The target is a phage tail assembly protein from Enterobacterales.

Target sequence: MQFTETGTLAYGVQHNGVIHRDFEIRLQTVGDEIEVVAEVGSDIVDANFTVHLLARTLLRLGSIPAEEITPELLKDNLIYEDYTALLKAGRGAKKKLMDMKNGSETTDSTASSSASSDSLKPTSDA

Starting nanobody binder (both chains are numbered sequentially): QVQLVESGGGLVQPGGSLRLSCAASRSISDVNIAGWYRQAPGKERESVASHFLFGTTAYADSVKGRFTISRDNAKNTVYLQMNSLKPEDTAVYYCTTVFPYEPDSSWGQGTQVTVSS

The predicted pose of the binder on its target:
């Protein structure tokens, strides 16, 4: 079972003259960490490591072929707003996992709400 | 928001050892990266050692075999064991953490390590 979150980028990513905005992102795995560390080595810049993780965990970005969703594509195209939107979506996918472990209820139709278990729970204190 | 406090720095002779500690104000069991950086006077800050979420580690070439990063999740603490210290290891050492899905890293204030005869 794979927990994912979907969304729409505000600006989108240009690929071959087309702007792609719709996305789906999954949780990172052990394999993602191993591969990203191999790619970036010991020179850890927060954005660089994170962009490599995003490139691996984006299951879909518009109609871009999966093998072409690369760290370079993201580095060249993500404006800060879209970068933070992807991170927020990662938090959403993690929240779905945490809600399943805690036995959280869903109140919506199963088909339309599978991507988010949501706002019926109060947020914790800041 | 996490506060990081480094300790364990000091003056040591070449060939000596020090163990740096970095205490975190919240759980570090799920951080993507726990790391140590250092900055010598007049030089750029450089990565020294990193410990990743699933246990992968990485080291700068200059410290491989001499330094070991580890963490104790029960104590919310990251360690840097520094052995066979050299004068070129003299620097302020900074602890950093990157949590999953958060846009910014957190940094401590640093602890001075001086290696001199």
């Amino acid at each position: 079972m794979q927990f994912t979150e979907t969304g729409t980028l505000a600006y989108g990513v240009q690929h071959n003259g087309v702007i792609h905005r719709d996305f789906e992102i999954r949780l990172q795995t052990v394999g993602d960490e191993i591969e990203v560390v191999a790619e970036v080595g010991s020179d850890i810049v927060d954005a660089n490591f994170t962009v490599h993780l995003l490139a691996r965990t984006l299951l879909r970005l518009g109609s871009i072929p999966a093998e072409e969703i690369t760290p370079e594509l993201l580095k060249d195209n993500l404006i800060y707003e879209d970068y933070t939107a992807l991170l927020k979506a990662g938090r959403g996918a993690k929240k779905k996992l945490m809600d399943m472990k805690n036995g959280s209820e869903t109140t919506d139709s199963t088909a339309s709400s599978s991507a988010s278990s949501d706002s019926l729970k109060p947020t914790s204190d800041a | 928001q996490v506060q990081l406090v480094e300790s364990g720095g000091g003056l040591v002779q070449p060939g000596g050892s020090l163990r740096l500690s970095c205490a975190a104000s919240r759980s570090i069991s799920d951080v993507n990266i726990a790391g140590w950086y250092r900055q010598a006077p007049g030089k750029e800050r450089e990565s020294v050692a990193s410990h990743f979420l699933f246990g992968t580690t990485a080291y700068a070439d200059s410290v491989k075999g001499r330094f070991t990063i580890s963490r104790d999740n029960a104590k919310n603490t990251v360690y840097l064991q520094m052995n066979s210290l050299k004068p070129e290891d003299t620097a302020v050492y900074y602890c950093t953490t990157v949590f999953p899905y958060e846009p910014d890293s957190s940094w401590g204030q640093g602890t001075q390590v001086t290696v001199s005869s």

Every structure and binding outcome here is a prediction from a modelled interface, not a measurement.

## Design 1

The binder's Tyr59 grazes target Ser42, while its Tyr101 rests on target Gly90 and Arg91. How would you characterise the impact of Tyr59Leu + Tyr101Glu on the bound state?

Result: The bound state is predicted to be destabilised, so the starting design remains the current lead. No reliable pose emerges, but replacing an interface ring with a carboxylate may cost packing.

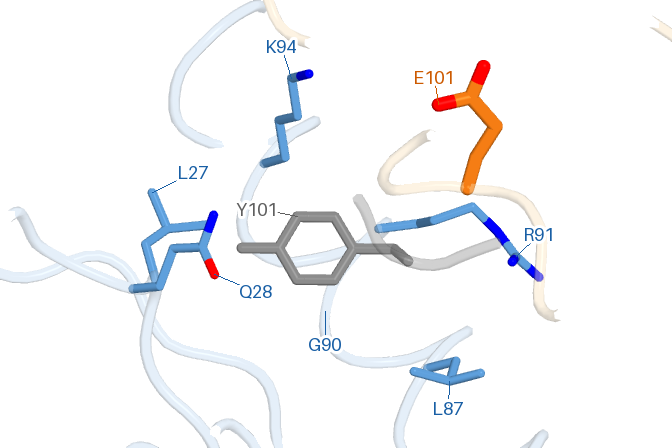
Tyr101Glu is laid onto the earlier pose near target Gly90 and Arg91, with the old side chain gray, the new one orange and target residues blue. The close-ups each come from a single predicted structure, whose polar contacts are dashed; the discussion ignores those that don't recur across predictions.

## Design 2

In the binder, Asp30 has no steady contact, Ser50 brushes target Ile44, and Phe52 lies against target Glu33, Val37, Ile44 and Phe49. What does Asp30Tyr + Ser50Asn + Phe52Leu do to complex formation?

Result: Complex formation is predicted to be disfavoured. The pose is uncertain, though leucine may cover this largely hydrophobic patch less well than a ring.

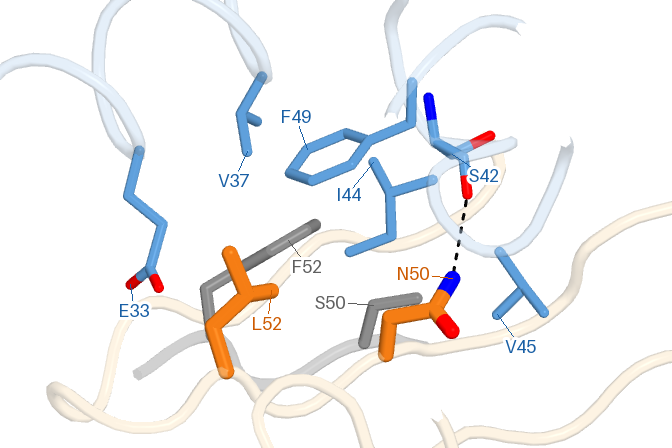
Phe52Leu and Ser50Asn are shown with target Glu33, Val37, Ile44 and Phe49.

## Design 3

The binder's Phe52, in CDR2, covers that patch, and its Tyr101, in CDR3, meets the target helix at Gly90 and Arg91. Does Phe52Lys + Tyr101Thr leave binding unchanged?

Result: No, predicted binding drops sharply, with no dependable pose. Losing both rings and putting a charge beside hydrophobic residues are plausible causes.

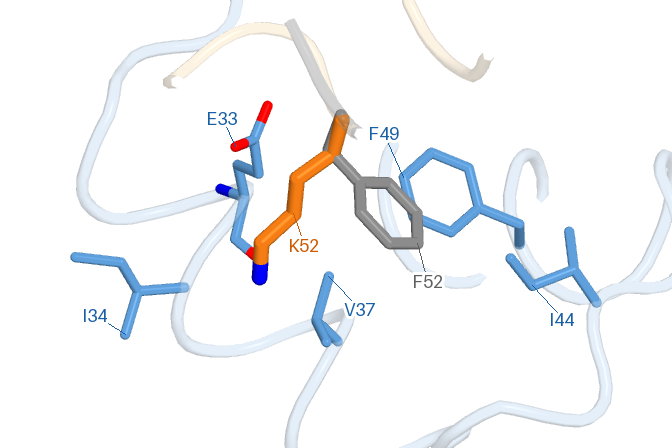
Phe52Lys is laid onto the earlier pose beside target Val37, Ile44 and Phe49.

## Design 4

The binder's Phe52 sits on the same patch, while its Val98 only just reaches target Asp46. Up, down, or flat: binding after Phe52Tyr + Val98Arg?

Result: Far up in the prediction, and this becomes the current lead. Tyr52 still meets target Glu33, Val37 and Phe49. Arg98 lies against target Asp46 and hydrogen-bonds to target Thr50 and Tyr83, while the binder's Tyr37 switches its hydrogen bonding from target Ile44 to Asp46. A long, positive side chain probably suits this acidic, polar spot, although neither mutation is tested alone.

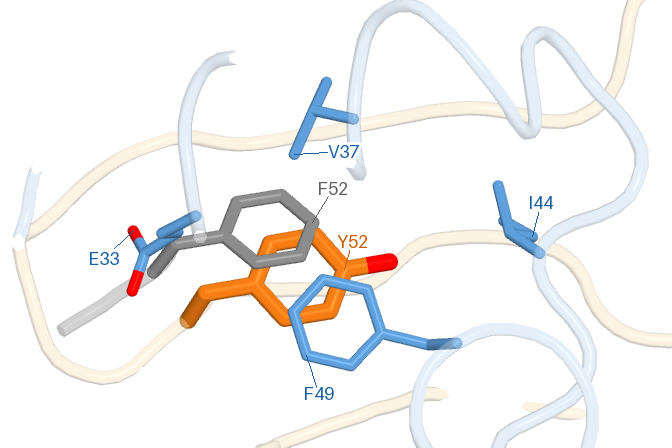
Phe52Tyr is shown with target Glu33, Val37, Ile44 and Phe49.

## Design 5

The binder's Gly55 backbone hydrogen-bonds to target Glu33, its Tyr59 skims target Ser42 and Ile44, and its Asp104 hydrogen-bonds to target Tyr80. Where does Gly55Pro + Tyr59Gly + Asp104Pro land relative to the current lead?

Result: Far below it in predicted binding, without a trustworthy pose. Proline lacks an amide hydrogen and restricts the backbone, so it may distort both loops.

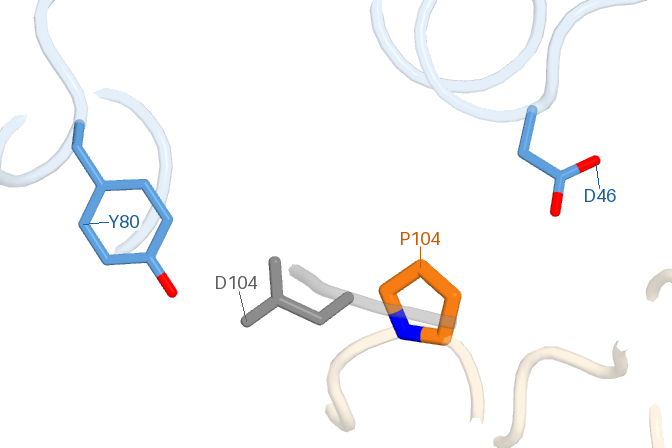
Asp104Pro is laid onto the earlier pose near target Asp46 and Tyr80.

## Design 6

The binder's Phe54 covers target Thr29, Val30 and Glu33, and its Pro103 nestles against target Tyr80, Tyr83, Thr84 and Leu87. Does Phe54Thr + Pro103Phe weaken or strengthen the binder's grip?

Result: It greatly weakens the predicted grip. The binder cannot be placed with confidence, but threonine offers less packing surface, and losing proline may loosen CDR3.

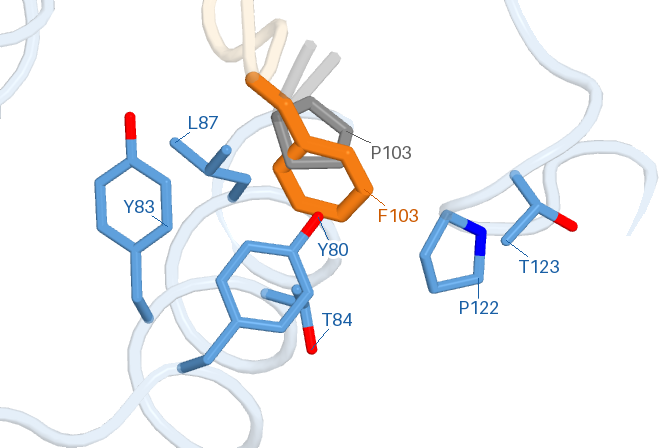
Pro103Phe is shown with target Tyr80, Tyr83, Thr84 and Leu87.

## Design 7

The binder's Tyr52 contacts target Glu33, Val37 and Phe49, and its Pro103 sits on the helix bearing target Tyr80. How does Tyr52Phe + Pro103Leu affect the bound state?

Result: The bound state is predicted to be strongly destabilised. No clear pose shows whether the missing hydroxyl or the missing proline matters more.

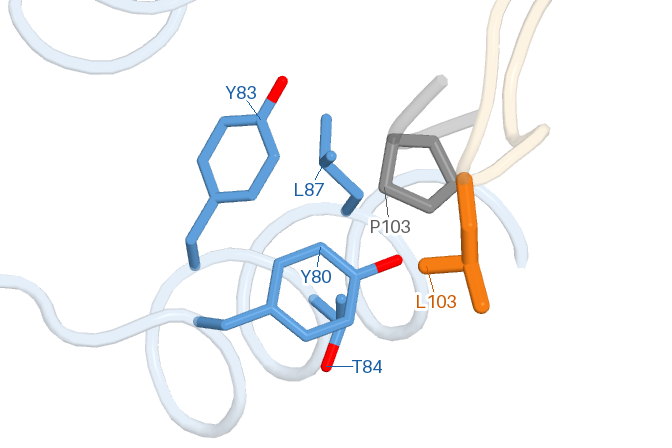
Pro103Leu is laid onto the earlier pose beside target Tyr80, Tyr83, Thr84 and Leu87.

## Design 8

The binder's Phe54 leans on target Thr29, Val30 and Glu33, while its Tyr59 lightly touches target Ser42 and Ile44. What do you predict for complex formation after Phe54His + Tyr59Trp?

Result: It is predicted to be heavily disfavoured, and the pose is unresolved. The more polar histidine may suit target Val30 poorly, or tryptophan may crowd the interface edge.

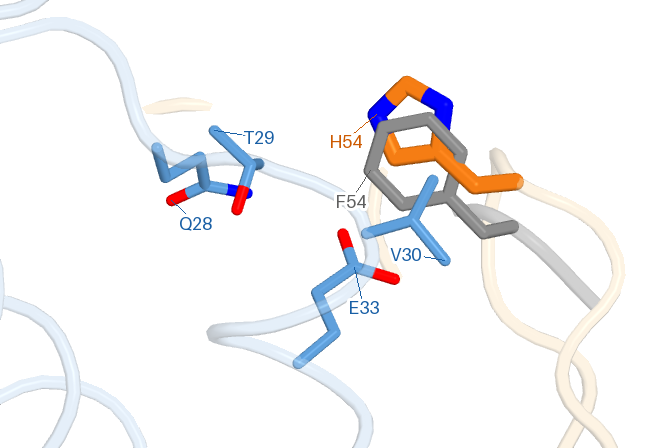
Phe54His is shown with target Gln28, Thr29, Val30 and Glu33.

## Design 9

The binder's Tyr101 lies along target Gly90, Arg91 and Lys94, and its Asp104 hydrogen-bonds to target Tyr80. Does Tyr101Leu + Asp104Tyr leave binding unchanged?

Result: No, computed binding falls steeply, with no convincing pose. Leucine may not replace a flat ring against the helix, and tyrosine may be too bulky for aspartate's place.

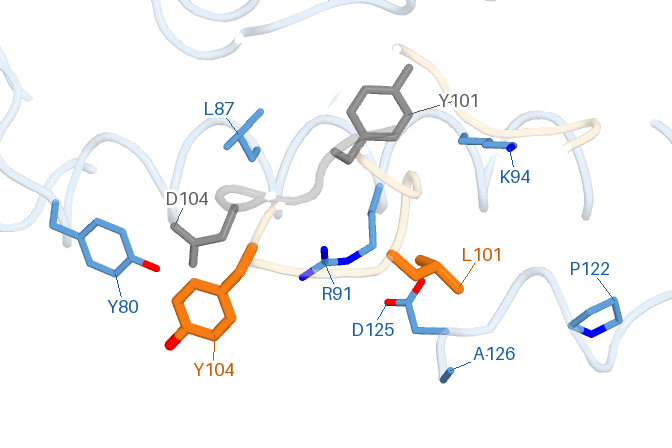
Tyr101Leu and Asp104Tyr are laid onto the earlier pose near target Tyr80, Arg91 and Lys94.

## Design 10

The binder's Ile33 touches target Asp46 and Phe49, and its Thr56 hydrogen-bonds to target Glu33 through both backbone and side chain. Is binding up, down, or flat after Ile33Val + Thr56Gln?

Result: Far down, as modelled. The new contacts are uncertain, but valine has less reach, and glutamine may overshoot a bond that threonine's short side chain makes.

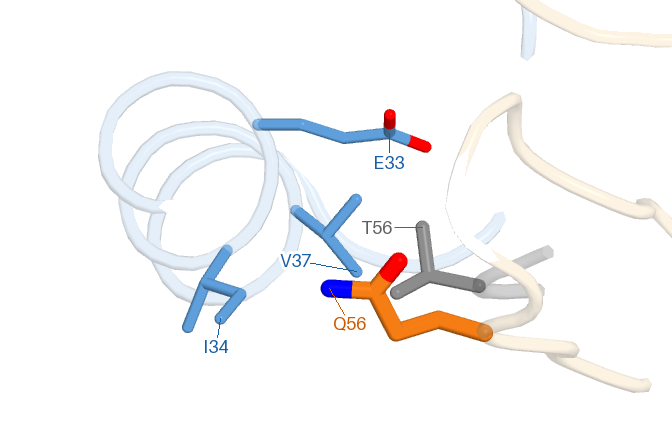
Thr56Gln is shown with target Glu33, Ile34 and Val37.

## Design 11

The binder's Asn32 hydrogen-bonds to target Gln28, its Phe99 has no lasting contact, and its Tyr101 meets target Gly90, Arg91 and Lys94. Where does Asn32Gln + Phe99Lys + Tyr101Phe land relative to the current lead?

Result: Above it in predicted binding, so all three mutations carry forward. Gln32 keeps the bond and reaches target Phe49, while Lys99 stays unengaged. Phe101 settles against target Leu53, Leu54, Leu87 and Gly90, and the binder's Arg98 trades its hydrogen bonds for a salt bridge with target Asp46. Shedding the hydroxyl may let the ring sit among leucines, though its contribution is not isolated.

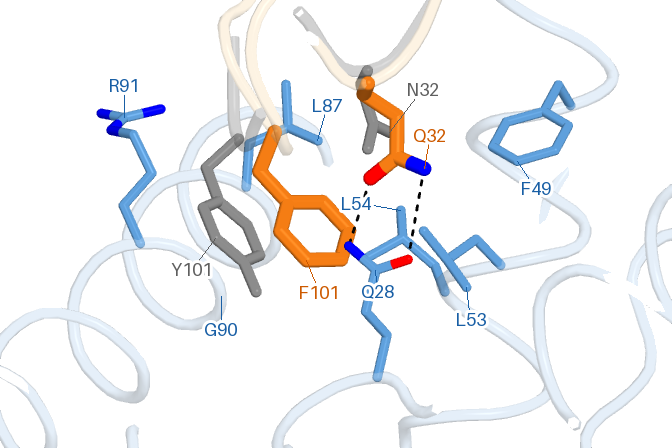
Tyr101Phe and Asn32Gln are shown with target Gln28, Phe49, Leu53, Leu54 and Leu87.

## Design 12

The binder's Phe101 now sits among those target leucines, and its Pro103 only grazes target Leu87 and Arg91. Does Phe101Glu + Pro103Trp weaken or strengthen the grip?

Result: It weakens the expected grip severely, leaving no credible pose. A carboxylate probably fits poorly among leucines, and tryptophan may crowd the loop.

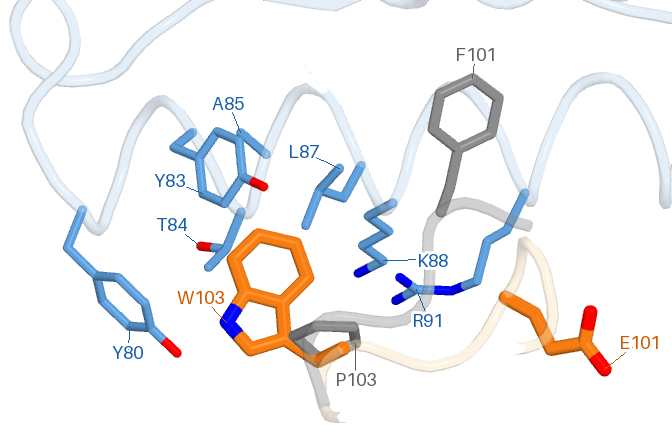
Phe101Glu and Pro103Trp are laid onto the earlier pose near target Tyr83, Leu87 and Arg91.

## Design 13

The binder's Ala58 skims target Val37, Gly41 and Ile44, as its Pro103 does target Leu87 and Arg91. What is the impact of Ala58Gln + Pro103Leu on the bound state?

Result: The modelled bound state is destabilised. Gln58 presses on target Val37, Gly41 and Ser42, and Leu103 on target Tyr80, Tyr83, Thr84 and Leu87. However, target Asp46 loses its packing with binder Ile33 and its hydrogen bonds with binder Tyr37, which may outweigh those gains.

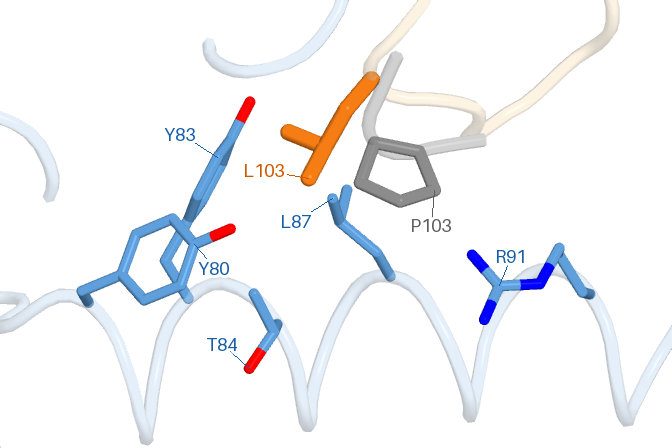
Pro103Leu is shown with target Tyr80, Tyr83, Thr84 and Leu87.

## Design 14

The binder's Gly55 backbone bonds to target Glu33, and its Arg98 forms a salt bridge with target Asp46. How does complex formation fare with Gly55Tyr + Arg98Lys?

Result: It is predicted to be strongly disfavoured. Lys98 keeps the salt bridge, but Tyr55 loses the backbone bond, and the same Ile33 and Tyr37 links to target Asp46 disappear. The CDR2 turn may need glycine's backbone freedom.

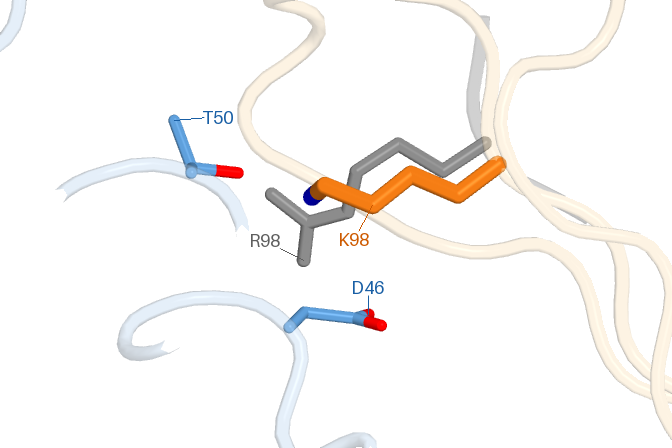
Arg98Lys is shown with target Asp46 and Thr50.

## Design 15

The current lead retains Gly55, bonded to target Glu33, and Pro103, brushing target Leu87 and Arg91. Does Gly55Arg + Pro103Ile leave binding unchanged?

Result: No, predicted binding goes far down, and the pose shifts. Ile103 meets target Leu87, but Arg55 hardly reaches target Glu33 despite their opposite charges, and target Asp46 again loses those links. Backbone shape may matter more than charge at binder position 55.

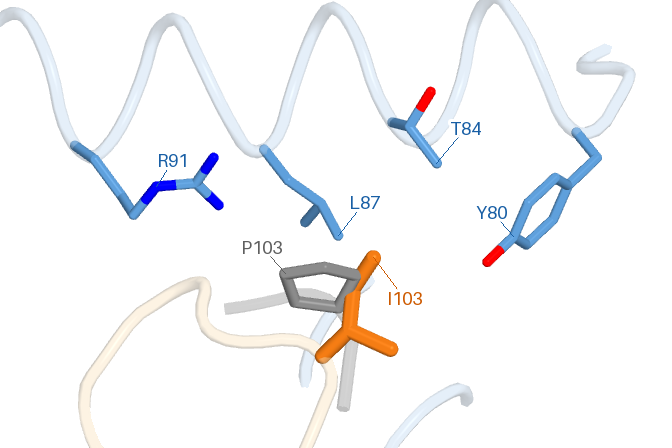
Pro103Ile is shown with target Tyr80, Thr84, Leu87 and Arg91.

## Design 16

The binder's Pro100 lightly touches target Gln28 and Arg91, and its Ser105 hydrogen-bonds to target Asp46. Does Pro100Leu + Ser105Lys weaken or strengthen the grip?

Result: It strengthens the predicted grip, making this the current lead. Leu100 only brushes target Gln28, while Lys105 lies against target Asp46 and forms a salt bridge with it. The binder's Arg98 gives up that bridge and hydrogen-bonds to target Thr50, and its Phe101 gains packing with target Leu27 and Arg91. The new charge pair may help, as may a loop reshaped by losing proline.

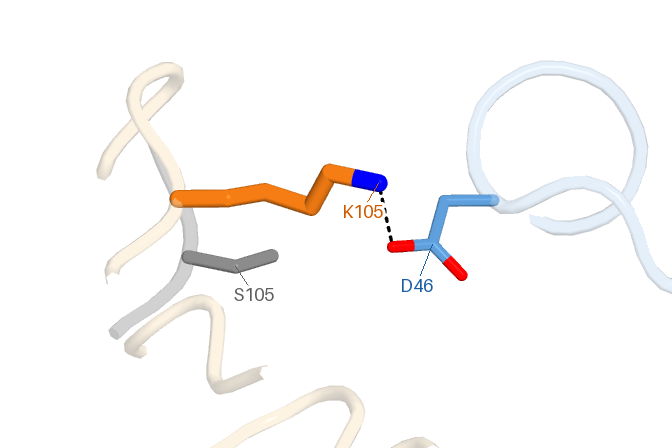
Ser105Lys is shown with target Asp46.

## What does this target want from a binder?

Design 16 is the overall best, with predicted binding far better than the start and a confidently modelled interface. It carries Asn32Gln + Phe52Tyr + Val98Arg + Phe99Lys + Pro100Leu + Tyr101Phe + Ser105Lys.

Final sequence: QVQLVESGGGLVQPGGSLRLSCAASRSISDVQIAGWYRQAPGKERESVASHYLFGTTAYADSVKGRFTISRDNAKNTVYLQMNSLKPEDTAVYYCTTRKLFEPDKSWGQGTQVTVSS

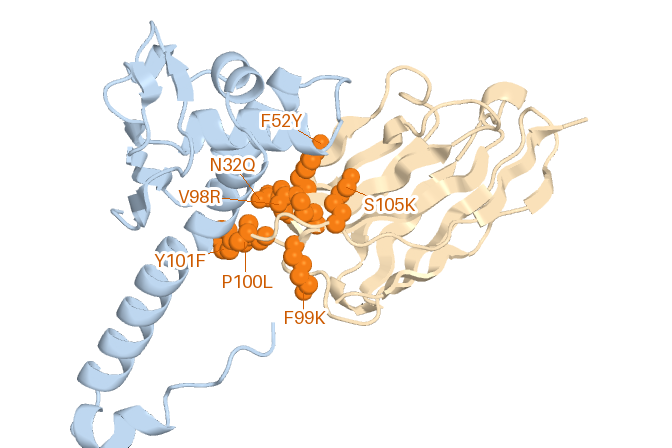
The final complex shows the target in pale blue, the binder in pale orange and side chains that differ from the start as orange spheres.

The mutations come in groups, so each position's role is inferred. The predictions favour aromatic rings at binder position 52, against target Val37 and Phe49; at 54, against target Val30; and at 101, against the target helix around Gly90. They favour keeping the binder's Gly55 and Thr56, in a turn that hydrogen-bonds to target Glu33. Around target Asp46 and Thr50, they favour the binder's long, positive Arg98 and Lys105, supported by its Ile33 and Tyr37.

The predictions argue against swapping those rings for smaller or charged side chains, replacing the binder's Gly55, Pro103 or Asp104, or adding packing elsewhere at the expense of contacts with target Asp46.